# Side-chain replacements in a nanobody against a Lactobacillales ABM domain-containing protein

A site built from strands, helices and a loop asks a binder to cover nonpolar side chains, satisfy backbone hydrogen-bonding groups and accommodate charges, all in one pose. Here the site belongs to an ABM domain-containing protein from Lactobacillales, and the binder is a nanobody. All structures and changes in binding come from computation, not experiment.

Target sequence: MKVINASFFIKGDQRDNFLSDTKELISETRKEDGCLAYNLYESLEERNTFIMVEIWKDQFAIDTHNQNPLLQNFVSKIADYSLKAPDLKISELGE

Starting nanobody: QVQLQESGGGLVQAGGSLRLSCTTSGFTLSDYTPSWFRQAPGEEREFVGAIIVTAGFTYYADSVKGRFTISRDNAKNTFYLQMNSLKTEDTAVYYCAAKPLELSPDEDKIYWGQGTQVTVSS

Folding the sequences together gives this model.
């Protein structure tokens, strides 16, 4: 299993747009084969700093997700929302 | 040993183009986030752009959007910065960097190149 931590650093005036667009992305991503978790959290200490915590069955599931048109559309807007580049980390879960 | 080395810097006229290369060794490029930074005289190092490999997209600073493009060739362990429509304010030392995709407790795992000078003349 693989864990992805995707951190987002969102402009204050883009908060509502970002959250609106992630709502549909989250709902549809959870339906994907191999998506085991897909949850968005906000930092209590830094408003508009978010992390998506994702758990995927394997790399094939991640590669399939990266072809999803909803994700591609969300990604096309990420620079418009952001104060700075997203930070993505990946980890392997042991059996 | 992890190493990054920039090449392709130099002098170019405003409106011109340059392509920078970052040759990497000592690690598998696909396990890292490739990025470019720059530092103009008297300024702090600033982010230029990155390939966000796990989501399959590129991200750029506002000042370079539409003019600069990052790409990579994992087979050659090399990534690139194509700079078009250059302006005098793009004059800086350009650094390539690689940040591990694996979680780390701190940022000191970012690997940096030595820097290459880009000078844009009017």

Numbering runs sequentially along each chain, not by an antibody scheme. In the starting design, the first lead, framework F47 touches target A85, while CDR2 spans helix, loop and strand residues. CDR3 hydrogen-bonds to target K89 and I90, and its K99 forms a salt bridge with target D87.

## 1. A55→S

The A55→S variant is predicted to associate with the target less readily than the current lead. In CDR2, A55 only grazes target N66 and L88. A hydroxyl may be awkward to accommodate there, but the variant yields no reliable pose to check.

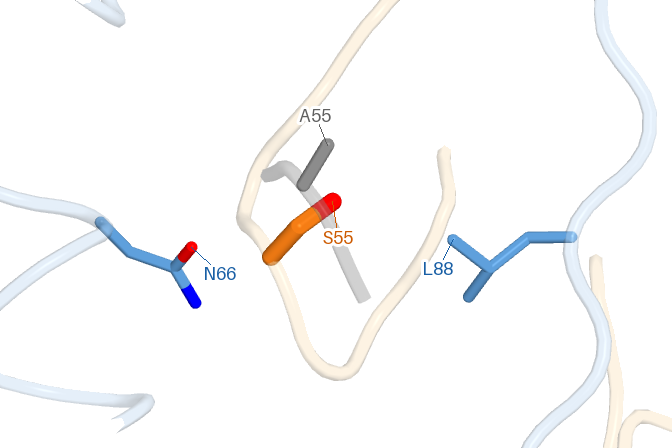
A55→S beside target N66 and L88, with the old side chain gray, the new one orange and target residues blue. Only one of the repeated predictions is pictured each time, with dashes for its possible hydrogen bonds; only those that persist from model to model count as bonds in the text.

## 2. Y59→M/L101→I

Y59→M/L101→I makes predicted binding far weaker. Y59 in CDR2 covers target A79, S82, K84, A85 and P86, while L101 in CDR3 pairs backbones with target I90. The variant cannot be placed with confidence, and either the lost ring or the new β-branch could be responsible.

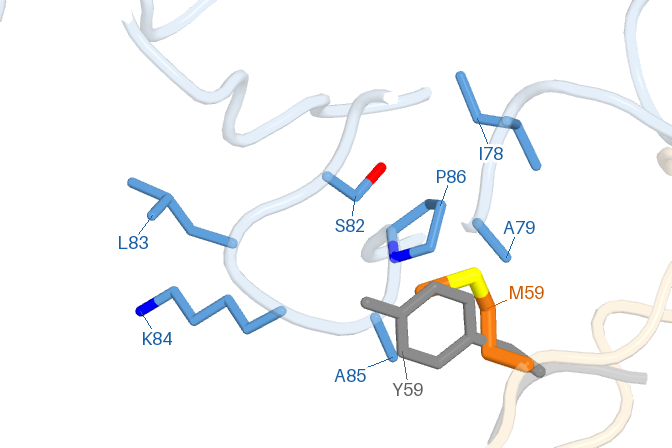
Y59→M with target I78, A79 and S82 through P86.

## 3. I52→V

For the I52→V variant, the modelled interface binds far worse. I52 in CDR2 rests against target L88. Valine, one carbon smaller, may fill that space poorly, though no dependable pose supports this inference.

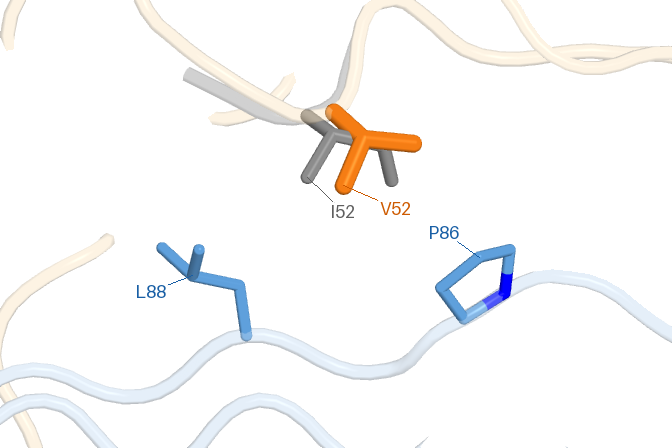
I52→V near target P86 and L88.

## 4. T54→L/E107→S

The T54→L/E107→S variant is expected to associate more readily and becomes the current lead. In CDR2, position 54 exchanges a backbone hydrogen bond to target N66 for packing against target F8, L71, V75 and L88, a nonpolar group suited to leucine. In CDR3, E107 has no steady partner, whereas S107 lies against target K89 and makes a backbone hydrogen bond to it. Either replacement, or both, could supply the gain.

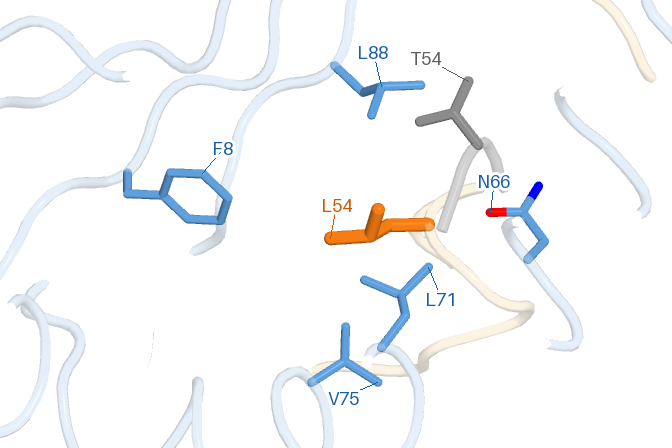
T54→L among target F8, N66, L71, V75 and L88, with the old binder laid onto the new pose.

## 5. S107→P

S107→P makes computed binding stronger and is carried forward. Proline keeps the backbone hydrogen bond to target K89 but gives up serine's packing. Since it adds no contact, the benefit may come from its ring restricting CDR3 to a suitable shape.

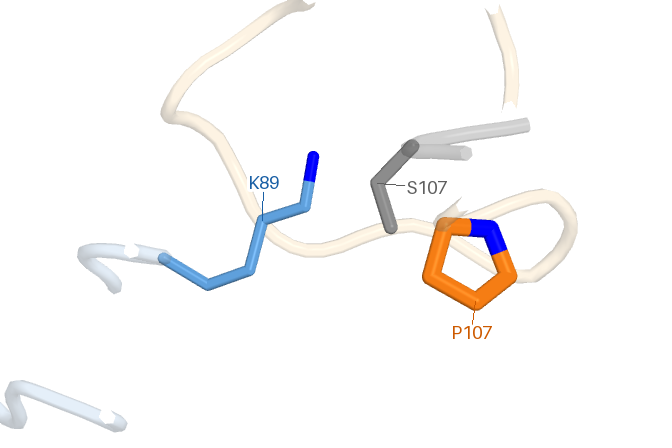
S107→P beside target K89.

## 6. P107→G

With P107→G, the interface is predicted to bind worse, so proline stays. The hydrogen bond to target K89 gives way to a glancing contact. Glycine permits many backbone conformations, so the result fits a preference for rigidity here.

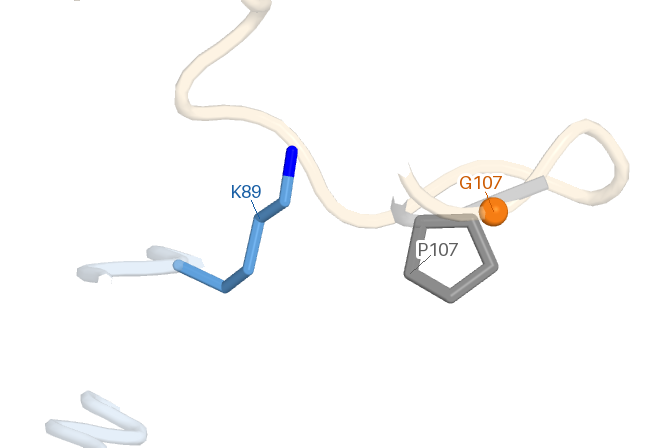
P107→G beside target K89.

## 7. L101→V

The L101→V variant is modelled as associating far less readily and is set aside. In the current lead, L101 packs against target L88 and pairs backbones with target I90; valine keeps only the pairing. Binder A55 also loses its hydrogen bond to target N66 and its contact with V75. Leucine's reach may support this particular arrangement of the loops.

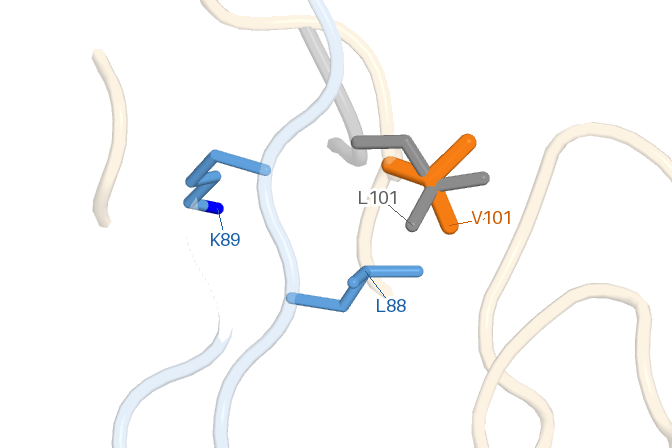
L101→V with target L88 and K89.

## 8. I52→T/L54→I

I52→T/L54→I greatly weakens predicted binding, and the current lead stands. There, I52 brushes target A85 and P86, while L54 sits among target F8, L71, V75 and L88. Added polarity at 52 or altered branching at 54 could disturb CDR2, but the variant's pose is uncertain.

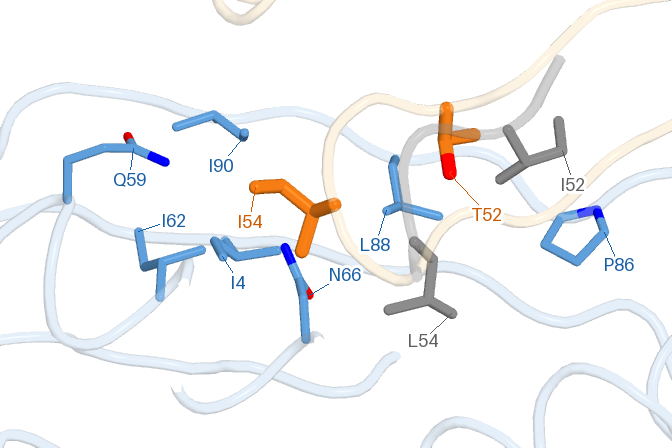
I52→T/L54→I amid target residues including I62, N66, P86, L88 and I90.

## 9. F57→M/Y59→T

For F57→M/Y59→T, the computed interface binds far worse, and neither replacement is kept. Binder F57 covers target V75, I78 and P86, next to the helix and loop surface under binder Y59. Removing both rings plausibly strips away broad packing, although no trustworthy pose emerges.

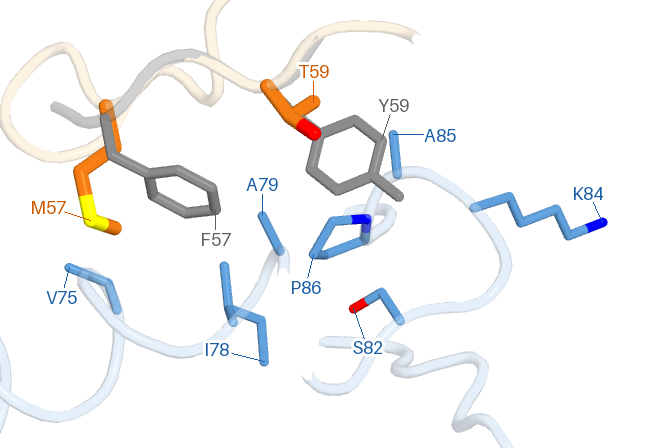
F57→M/Y59→T laid onto the earlier design's pose, near target V75, I78, A79, S82 and K84 through P86.

## 10. E102→D

The E102→D variant is predicted to associate less readily, so glutamate stays. Aspartate preserves the charge of this CDR3 residue on a shorter side chain. Both merely skim target K89 and I90, leaving the difference unexplained by contacts.

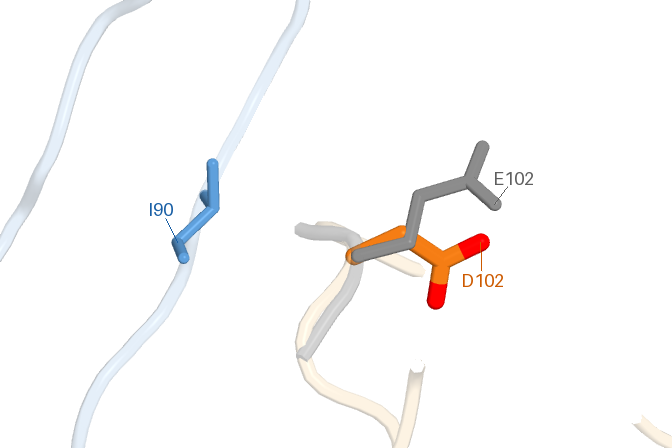
E102→D near target I90.

## 11. L101→Q/P107→D

L101→Q/P107→D makes modelled binding far weaker and is not retained. Glutamine puts a polar group where leucine meets target L88, and aspartate removes proline's constraint beside target K89. Either could be costly, and the new contacts cannot be assigned reliably.

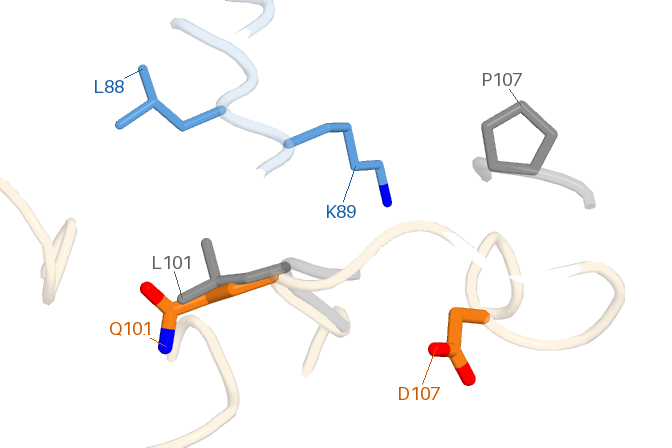
L101→Q/P107→D with target L88 and K89.

## 12. P34→L/L103→F

For P34→L/L103→F, the interface is expected to bind far worse, leaving the current lead in place. Position 34 in CDR1 has no persistent target contact before or after. In CDR3, F103 keeps leucine's contact with target K89 and adds N5.

Elsewhere, binder L54 shifts from target L88 to I90, binder A55 leaves target L71 and V75, and binder D108 approaches the like-charged target D87. This rearrangement may outweigh the added packing, but it cannot be traced to one replacement.

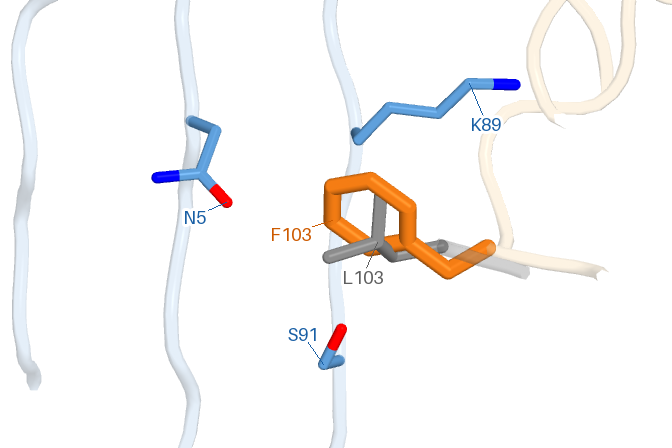
L103→F with target N5, K89 and S91.

## 13. Y59→W/E102→M

The Y59→W/E102→M variant is computed to associate far less readily and is dropped. W59 touches the same target residues as tyrosine, and M102 packs against target I90, which glutamate scarcely reaches. These contacts do not explain the loss; the larger ring and the removed charge are both candidates.

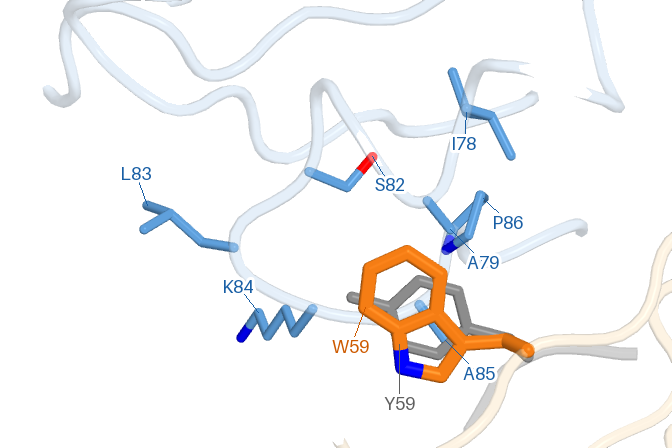
Y59→W with target I78, A79 and S82 through P86.

## 14. L101→I

L101→I alone makes predicted binding far weaker, so leucine remains. Isoleucine preserves the backbone pairing but packs against target I90 instead of L88. Binder A55 loses target N66, L71 and V75, while binder L54 gains target N66 and I90, and binder Y59 gains target I78. As with valine, a β-branch seems to unsettle the fit of this particular lead.

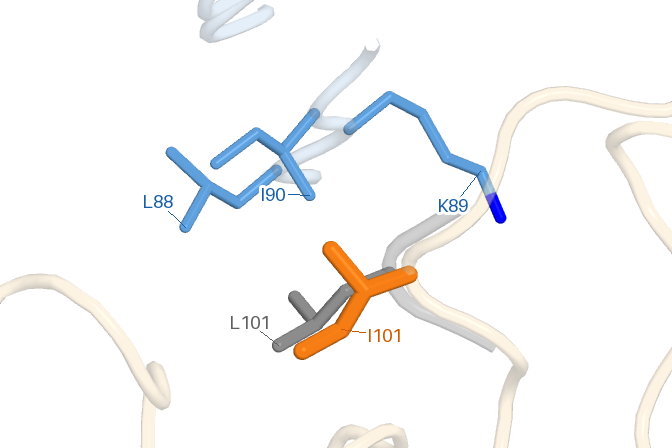
L101→I with target L88, K89 and I90.

## 15. V53→I

For the V53→I variant, the modelled interface binds worse, and valine is retained. V53 in CDR2 lightly touches target N66 and L88. The larger isoleucine packs against target L88 while binder L54 loses that contact, suggesting that the neighbours compete for one surface.

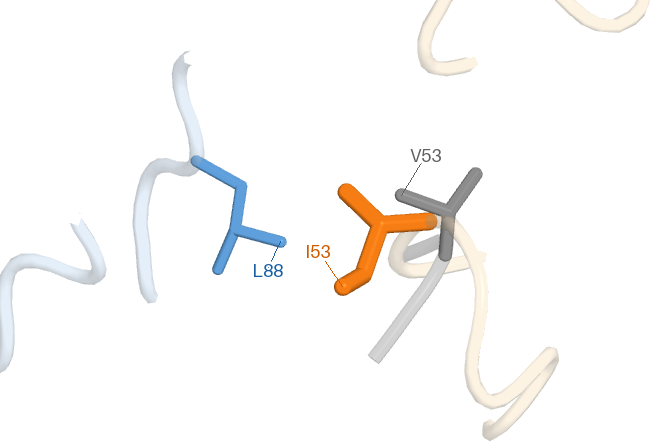
V53→I beside target L88.

## 16. T33→D

The T33→D variant is predicted to associate more readily and becomes the current lead. T33 in CDR1 has no stable target contact, and D33 only just reaches target L88. Binder I52 now packs against that same leucine, and binder L54 gains a backbone hydrogen bond to target N66 and packing against K89. Binder A55 gives up its bond to target N66 and its packing against L71 and V75. The benefit may therefore be indirect, through a reseating of CDR2.

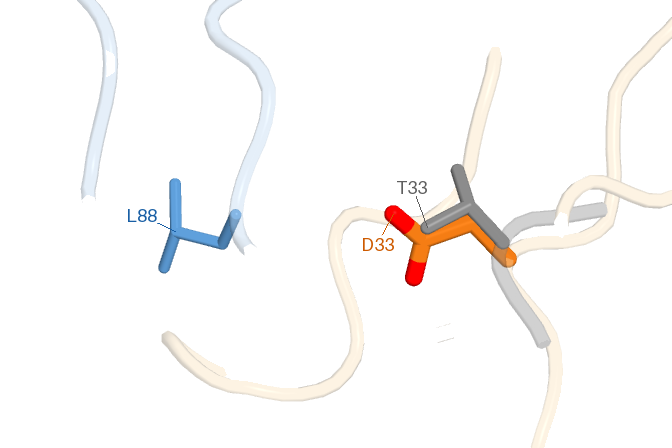
T33→D near target L88.

## 17. L101→V

L101→V, now alongside D33, leaves computed binding about the same, and the current lead is unchanged. Both residues pair backbones with target I90, and the variant brings binder D33 near the like-charged target D87. Unlike in variant 7, L101 has no packing against target L88 to lose, which may be why valine is tolerated.

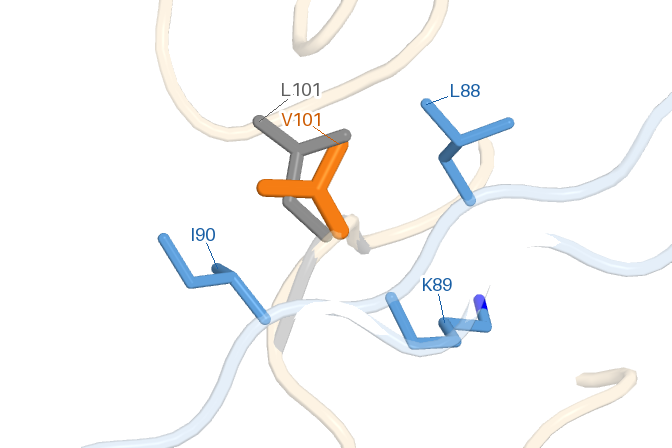
L101→V with target L88, K89 and I90.

## 18. A55→P

With A55→P, the interface is predicted to bind far worse, so alanine stays. Alanine makes only faint contact with target N66 and L88, whereas proline packs against target N66, L71 and V75. However, binder I52 loses target L88, and binder L54 loses its bond to target N66 and its packing against K89. Proline may bend CDR2 at its neighbours' expense.

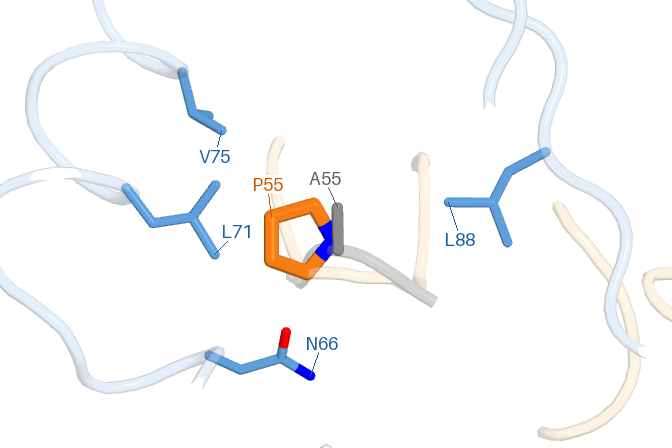
A55→P among target N66, L71, V75 and L88.

## 19. L103→Y

The L103→Y variant is expected to associate far less readily and is not kept. Binder L103 lies against target K89 and pairs backbones with I90, whereas tyrosine retains only a marginal contact with I90. Binder P107 also loses its bond to target K89. The bulky ring may pry CDR3 from the strand, a cost evidently not repaid by separating binder D108 from target D87.

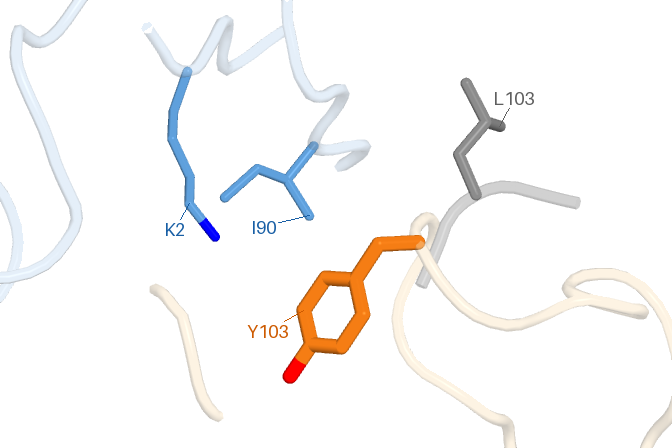
L103→Y near target K2 and I90, with the old binder laid onto the new pose.

## The resulting design and what the target favors

The best design is variant 16, which carries T33→D/T54→L/E107→P relative to the start. Its interface is modelled with confidence, and its predicted binding is far stronger than the starting nanobody's.

Final sequence: QVQLQESGGGLVQAGGSLRLSCTTSGFTLSDYDPSWFRQAPGEEREFVGAIIVLAGFTYYADSVKGRFTISRDNAKNTFYLQMNSLKTEDTAVYYCAAKPLELSPDPDKIYWGQGTQVTVSS

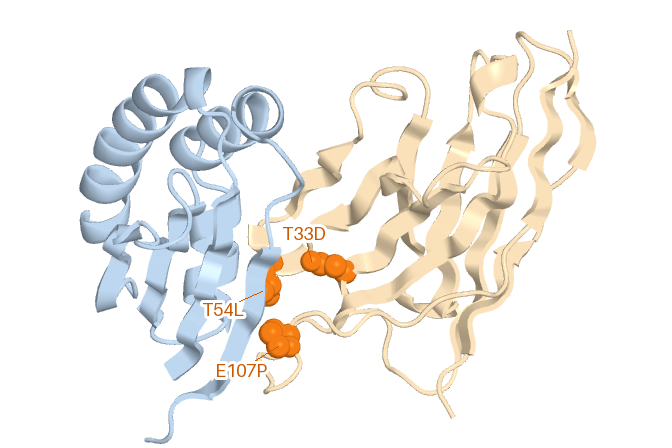
The whole final complex, with the target pale blue, the binder pale orange and side chains that differ from the start as orange spheres.

The predictions favor a hydrophobic CDR2 of closely matched shape. Aliphatic I52 and L54 meet the target strand around L88, while aromatic F57 and Y59 cover the target helix and loop between V75 and P86, with framework F47 against target A85. Evidence for binder positions 54, 57 and 59 comes only from paired replacements. Between these anchors, compact V53 and A55 are preferred to the alternatives tried.

In CDR3, the predictions favor backbone hydrogen bonds from P100 and P107 to target K89 and from L101 and L103 to target I90, with K99 providing a positive partner for target D87. On the binder, leucine is the safest choice at 101 and 103, proline is preferred at 107, and E102 and D33 are favored despite little direct contact.

The computed results argue against shortening binder I52, removing both CDR2 rings, placing serine or proline at 55, or placing tyrosine at 103. They also disfavor β-branching at 101 when leucine there packs against target L88. Added contact at one residue is a poor guide, since it often comes with losses among its neighbours.